Q: What surface does the binder cover on its target, a DUF3343 domain-containing protein from Brachyspira?
The target sequence is: MIKIINKGLKRFYMIEKNEKRLIITFNTTTDVLRAEKVFKENNILGKIISIPSEISAGCGLTWESKIELREVLIKILKENNIEYDNIYEINK
The starting nanobody is: DVQLVESGGGLVQPGGSLRLSCAASESIVSTYSMAWYRQGPGEQRELVAVILSGGSIWYADSVKGRFTISRDNAKNMVYLLMSNLRPEDTAVYYCNRLLGEPWGQGTQVTVSS

The two are predicted to dock like this:
Amino acid sequence: MIKIINKGLKRFYMIEKNEKRLIITFNTTTDVLRAEKVFKENNILGKIISIPSEISAGCGLTWESKIELREVLIKILKENNIEYDNIYEINK
Amino acid sequence: DVQLVESGGGLVQPGGSLRLSCAASESIVSTYSMAWYRQGPGEQRELVAVILSGGSIWYADSVKGRFTISRDNAKNMVYLLMSNLRPEDTAVYYCNRLLGEPWGQGTQVTVSS
């Protein structure tokens, strides 16, 4: 069953999708890059993005991933002595 | 096609112990971070324990010190040893890759006097 845009399967996927995203801000670019490295070493799904306008009008890099990872990512950061600034949840 | 089969649940008295097992149809246990989740009556599924692909382990505060996650990569098995069980641990327990789909049927754990 590949991407059958048949109404049944496609409708099933789309109706159940409700996405909140986790955003972690950092004090320095070095910290976000260190965080990305350890997250990737642990096969954590996510990516670095520019800070969303909902959070700040300024520039900066943040980590984005699924909301369910909140506690796990905090543990990874603490174990690796990587300080973060704040954690936000935003709707997409 | 990945299949996940949870087992080892049952009825147990408070203070008791159970060992849950999760059999995976492919070698995903060695490749991915693996997790146990649980869903109590009328509740959302919540993350209980994670064994990261790098080896580090995370537990939810509600189970820390009482539950132990482990894996056997050669057998494609993940385990959850639950001790000092409490009524609030009553739930259907599921295993999966961290943030993975689809879900197995789960295994019911009931802690009741």

A: It covers a mostly helical patch, where the target's L69, V72 and I76 lie among charged E71, K75 and E79, flanked by N42 and the loop residues N43 and K66. Numbering runs sequentially along each chain, not by an antibody scheme. All structures and binding changes here are computed predictions, not measurements. Each trial mutates the baseline, the best binder so far.

Q: The first trial is S56→M, in CDR2. Would this variant bind the target more weakly than the baseline, or more strongly?

A: More strongly, the model predicts. S56 hydrogen-bonds to the target's E79. Methionine gives that up and lies against K75, I76 and E79, suggesting that a long, flexible nonpolar chain suits this stretch of helix. M56 enters the baseline.

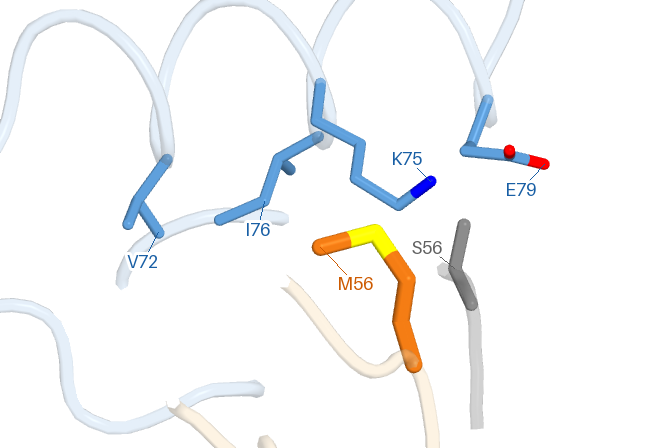
S56→M near target K75, I76 and E79, with the old side chain gray, the new one orange and target residues blue. Each close-up shows one of several predicted models, with close polar atoms joined by dashes; a bond that most other predictions lack is treated as absent in the text.

Q: Tell me whether L98→D, in CDR3, affects binding.

A: It seems to: predicted binding weakens sharply. L98 rests against the target's L69, while the aspartate variant has no reliable pose. Putting a charge against that hydrophobic side chain is probably costly.

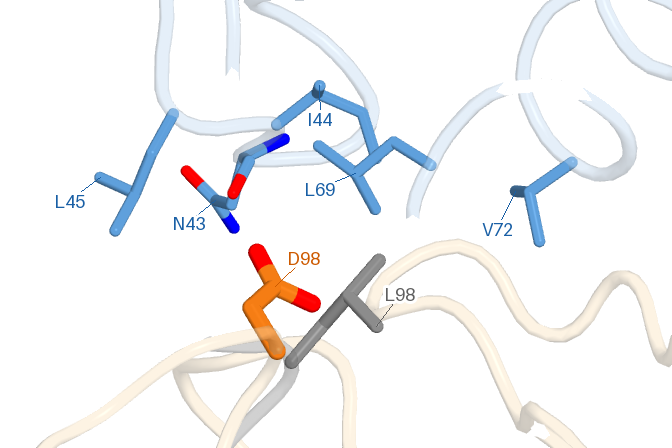
L98→D with target I44, L69 and V72.

Q: Consider L98→F. Does it raise, lower or preserve binding?

A: It lowers predicted binding greatly, again leaving no trustworthy pose. Phenylalanine is hydrophobic too, so the spot beside the target's L69 may also demand leucine's size and shape. L98 stays.

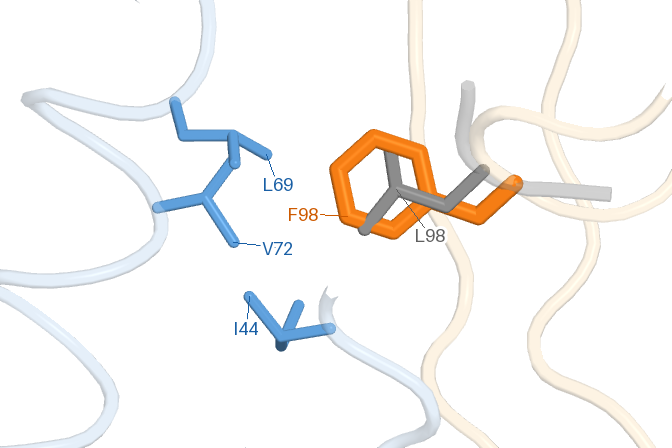
L98→F with target I44, L69 and V72.

Q: Would the neighbouring L99→F variant outcompete the baseline for the target?

A: No, it is expected to lose badly. L99 touches the target's K66 and L69. With phenylalanine the model cannot place the binder with confidence, perhaps because the ring needs more room than this site offers.

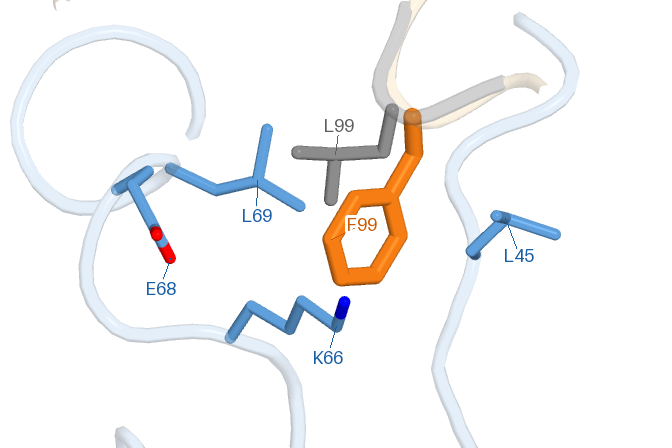
L99→F laid onto the earlier pose, with target K66, E68 and L69.

Q: Help me understand what L52→F, in CDR2, does to recognition of the target.

A: Predicted recognition suffers severely. L52 sits against the target's N42 and I76, and the phenylalanine variant finds no convincing pose. A rigid ring may be too bulky to fit between them.

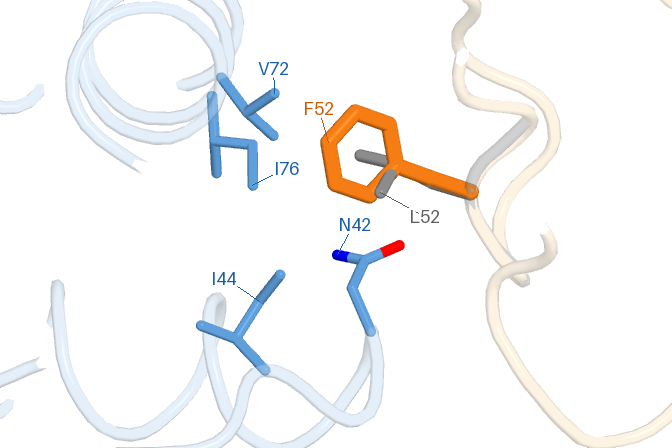
L52→F laid onto the earlier pose, with target N42 and I76.

Q: Would L99→A bind more weakly than the baseline, or more strongly?

A: Much more strongly, by prediction. Alanine keeps the contact with the target's L69 and trades leucine's packing on K66 for a backbone hydrogen bond to it. Elsewhere, the binder's framework residue Y37 now touches and hydrogen-bonds to target E68, and its V50 meets target V72. The smaller side chain plausibly lets the surfaces settle closer. A99 joins the baseline.

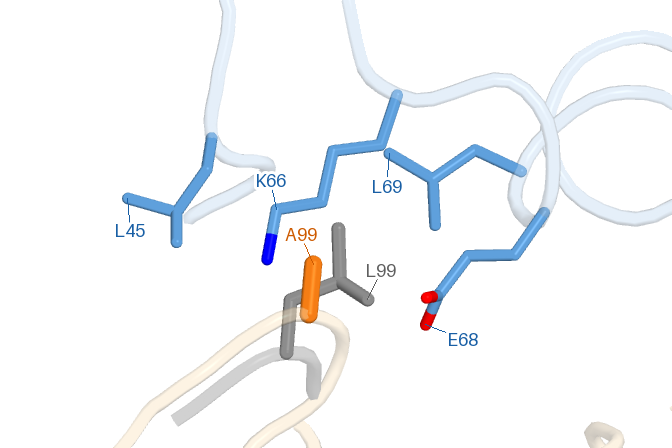
L99→A with target K66, E68 and L69.

Q: Does L52→A affect how the binder binds?

A: It appears to: computed binding falls steeply. Alanine still touches the target's N42 but no longer reaches I76. The binder's M56 also loses target E79, though A99 gains contact with K66. A lone methyl group may leave too much of this site empty.

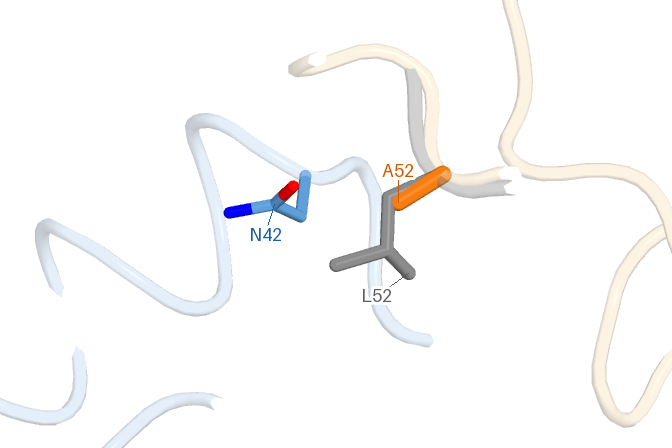
L52→A beside target N42, with the old binder laid onto the new pose.

Q: Consider V50→L, G54→S and I57→F together, all in CDR2. Do they raise, lower or preserve binding?

A: They lower it heavily in the model. In the baseline, V50 contacts the target's V72, the G54 backbone hydrogen-bonds to N42, and I57 only grazes K75. The variant has no dependable pose. Each mutation adds bulk, but the blame cannot be assigned to any one.

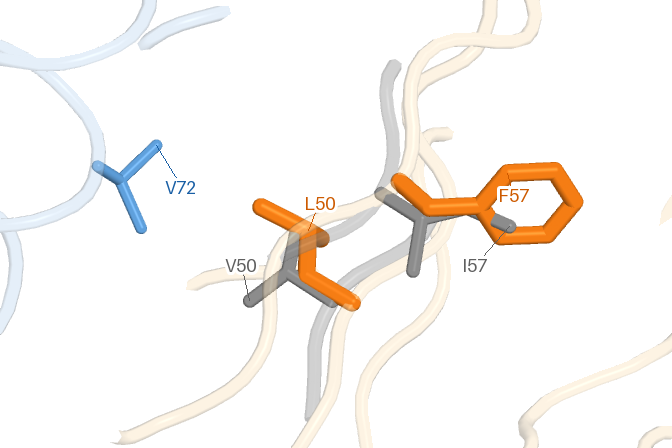
V50→L and I57→F with target V72.

Q: Would G54→Q outcompete the baseline?

A: Yes, the prediction is that it would. Glutamine keeps the backbone hydrogen bond to the target's N42, adds one to the backbone of E41, and lies against both residues. Its amide seems well suited to this polar edge, although the binder's V50 loses touch with target V72. Q54 is carried forward.

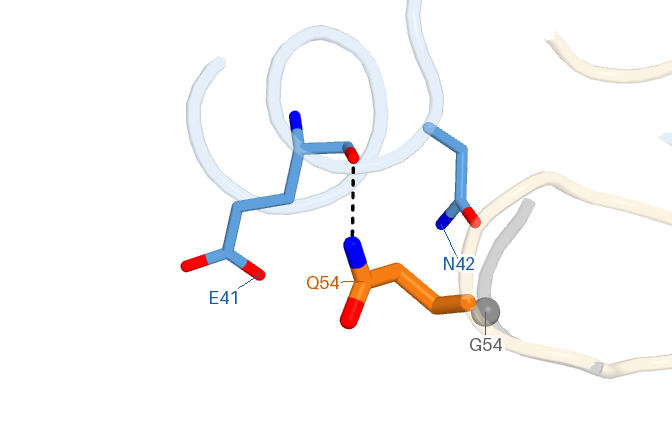
G54→Q with target E41 and N42.

Q: How does S33→M, in CDR1, affect recognition?

A: Modelled recognition suffers greatly, and no credible pose emerges. The S33 hydroxyl hydrogen-bonds to the backbone of the target's N42. Methionine cannot replace that bond and is probably too long for so close an approach.

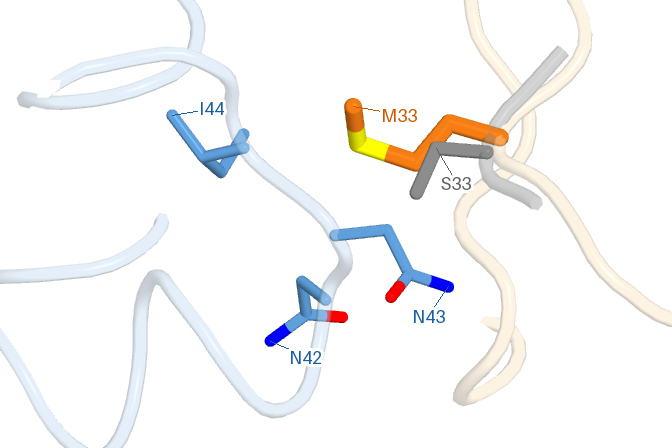
S33→M with target N42, N43 and I44.

Q: Next door in CDR1, would Y32→K bind more weakly or more strongly?

A: Probably neither; the predictions are roughly equal. Lysine lies against the target's N43 as tyrosine does, so that contact apparently needs no ring. The binder's S53 and R97 gain hydrogen bonds to N43, the latter to its backbone, without a net benefit. The baseline keeps Y32.

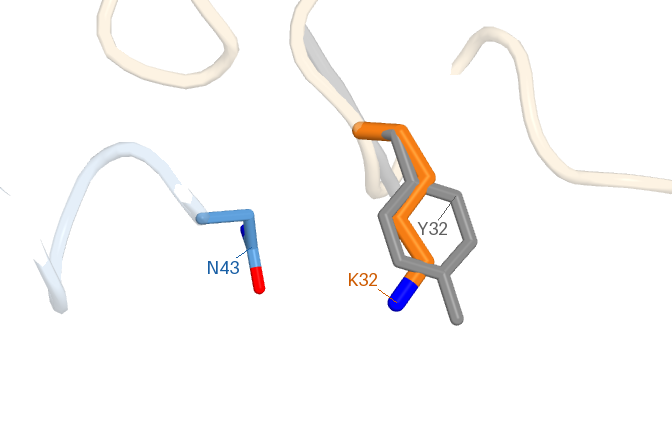
Y32→K beside target N43, with the old binder laid onto the new pose.

Q: Tell me whether Q54→Y affects binding.

A: It seems to: predicted binding is much weaker. Tyrosine still touches the target's E41 and N42, but the hydrogen bonds from this position vanish, as does the one from binder S53 to the E41 backbone. Covering these residues appears to be a poor substitute for bonding with them.

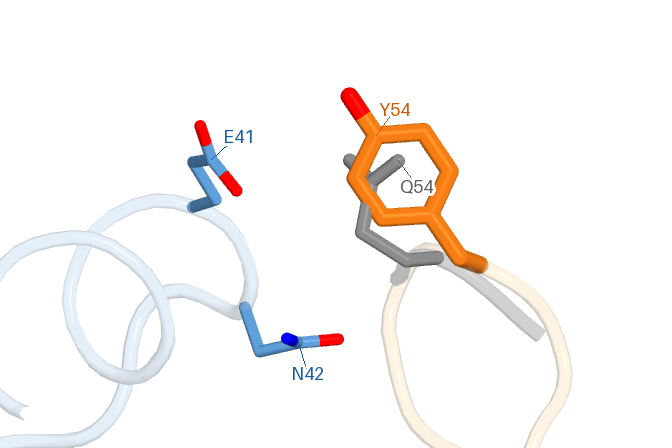
Q54→Y with target E41 and N42.

Q: Consider S33→T. Does it raise, lower or preserve binding?

A: It lowers computed binding. Threonine retains the hydrogen bond to the target's N42 backbone and adds contact with I44. The binder's V50 regains target V72, while Q54 stops packing against E41. These contacts do not clearly explain the decline, though the extra methyl may nudge a tight fit.

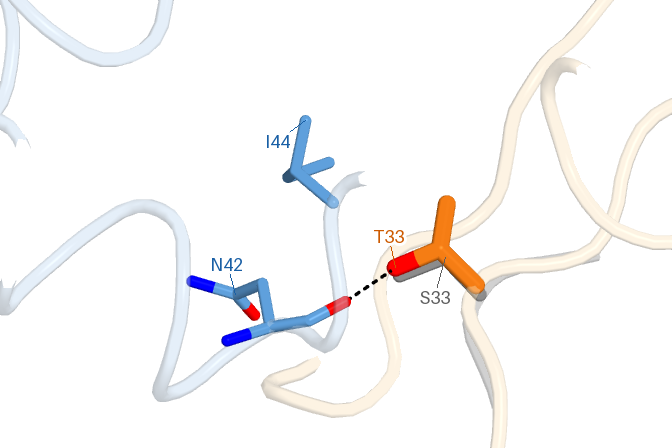
S33→T with target N42 and I44.

Q: Would A99→I outcompete the baseline?

A: No, it is predicted to lose. In the current baseline, A99 touches the target's L45 and L69 and makes backbone hydrogen bonds to K66 and E68. Isoleucine touches all these residues but loses those bonds. The binder's Y37 also lets go of target E68, and T31 loses its backbone bond to N43. As with leucine, the larger side chain may hold the surfaces apart.

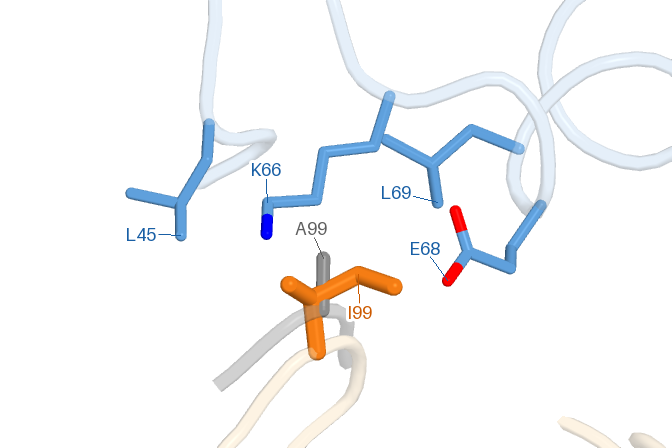
A99→I with target L45, K66, E68 and L69.

Q: What happens to recognition with Y32→W in CDR1, plus S53→I and I57→L in CDR2?

A: Recognition improves in the model. Tryptophan extends the contact at position 32 from the target's N43 to L45. I53 trades serine's hydrogen bond to the E41 backbone for packing against N42 and N43. L57 makes a backbone hydrogen bond to K75, which I57 only brushes. The binder's Q54 also shifts, giving up its packing and backbone partner at E41 for new hydrogen bonds to E41 and N42. Broader coverage may help, but no single mutation can take the credit. All three enter the baseline.

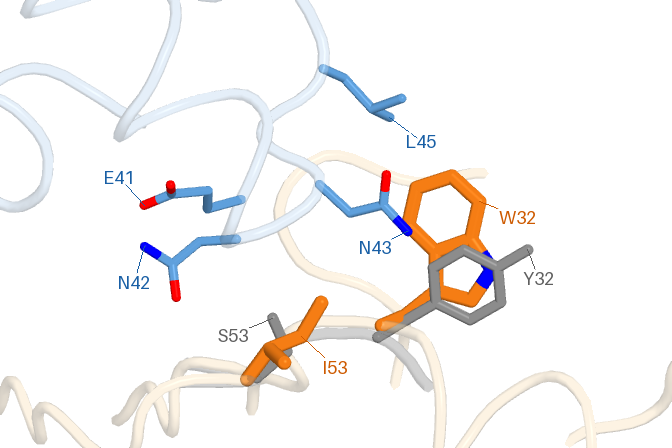
S53→I and Y32→W with target E41, N42, N43 and L45.

Q: Would L52→T bind more weakly than this baseline, or more strongly?

A: Most likely neither; they are modelled as about equal. Threonine loses the target's I76, as alanine does, but hydrogen-bonds to N42 while still resting against it. The binder's V50 meets target V72, and W58 gains a hydrogen bond to E71. These gains may offset the loss, so reaching I76 from here seems dispensable. L52 stays.

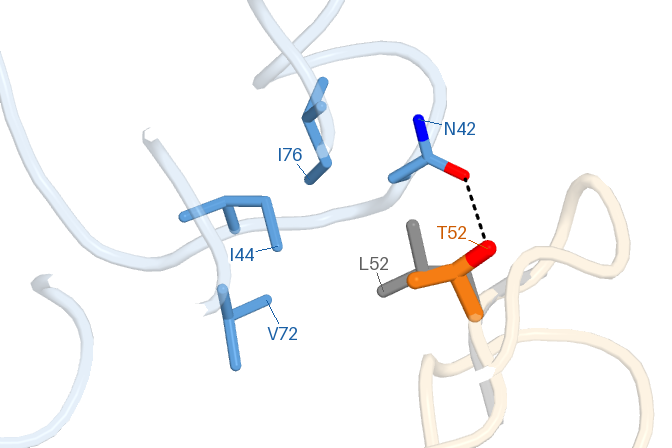
L52→T with target N42 and I76.

Q: Does Q54→Y affect binding now that its neighbour is I53?

A: It appears to: predicted binding weakens, though less drastically than in the earlier baseline. Glutamine hydrogen-bonds to the target's E41 and N42, whereas tyrosine merely leans on E41. Losing those bonds is again the likely cost.

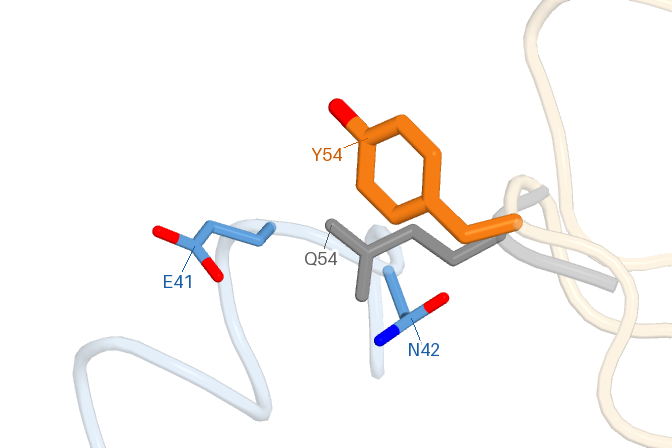
Q54→Y with target E41 and N42, the old binder laid onto the new pose.

Q: Consider the reversion Q54→G. Does it raise, lower or preserve binding?

A: It lowers predicted binding. Glycine makes none of glutamine's hydrogen bonds here and hardly reaches the target's N42. This isolates Q54 and suggests that it still contributes amid the newer mutations.

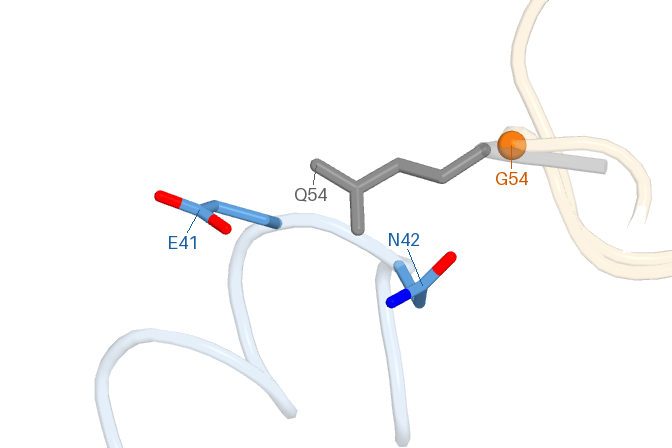
Q54→G with target E41 and N42.

Q: Would a variant combining W32→Y, S33→Q and L52→S outcompete the baseline?

A: No, it is expected to lose by a wide margin, and its pose is uncertain. In the baseline, W32 covers the target's N43 and L45, S33 bonds to the N42 backbone, and L52 spans N42 and I76. Enlarging position 33 and shrinking 52 both echo earlier losses, but this trial cannot separate the causes.

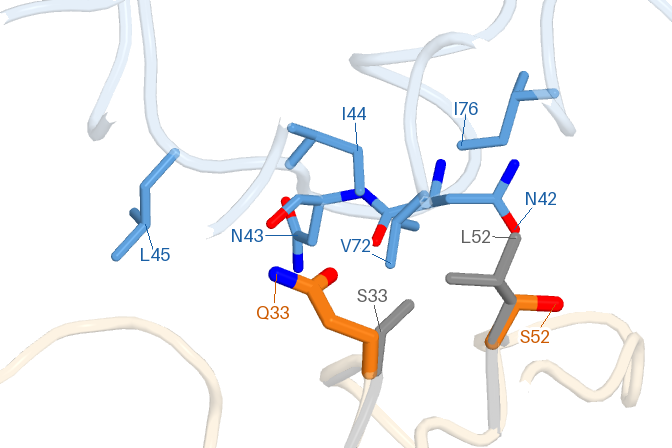
L52→S and S33→Q laid onto the earlier pose, with target N42, N43, I44 and I76.

Q: Which design is best overall?

A: The one carrying Y32→W, S53→I, G54→Q, S56→M, I57→L and L99→A. It is predicted to bind far better than the starting nanobody, with a confidently modelled interface.
Its sequence is: DVQLVESGGGLVQPGGSLRLSCAASESIVSTWSMAWYRQGPGEQRELVAVILIQGMLWYADSVKGRFTISRDNAKNMVYLLMSNLRPEDTAVYYCNRLAGEPWGQGTQVTVSS

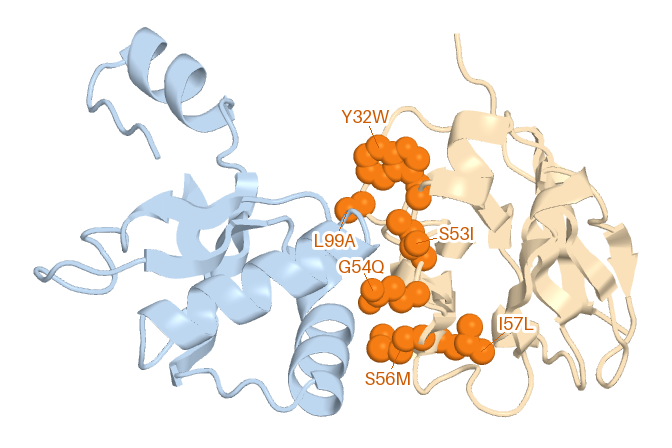
The whole final complex, with the target pale blue, the binder pale orange and side chains that differ from the start as orange spheres.

Q: So what does this target want from a binder?

A: Around the target's E41, N42 and N43, the predictions favor well-placed hydrogen bonds, from a small serine at binder position 33 and a glutamine at 54. Position 52 suits leucine, or threonine with its compensating bond. W32 and I53 cover this edge too, though they are favored only as a set with L57.

Along the target's helix, the predictions favor nonpolar coverage: binder M56 over K75, I76 and E79, and L98 against L69, with W58 lying on E71 and V72. Position 99 does best as alanine, which appears to let its backbone reach target K66 and the binder's Y37 reach E68. The binder's E101 also forms a salt bridge with K66, although no trial tests it.

The predictions argue against phenylalanine at binder positions 52, 98 and 99, aspartate at 98, alanine at 52, tyrosine or glycine at 54, and enlarging S33 or A99. Extra bulk seems to pay only where there is room for it and nearby hydrogen bonds can still form.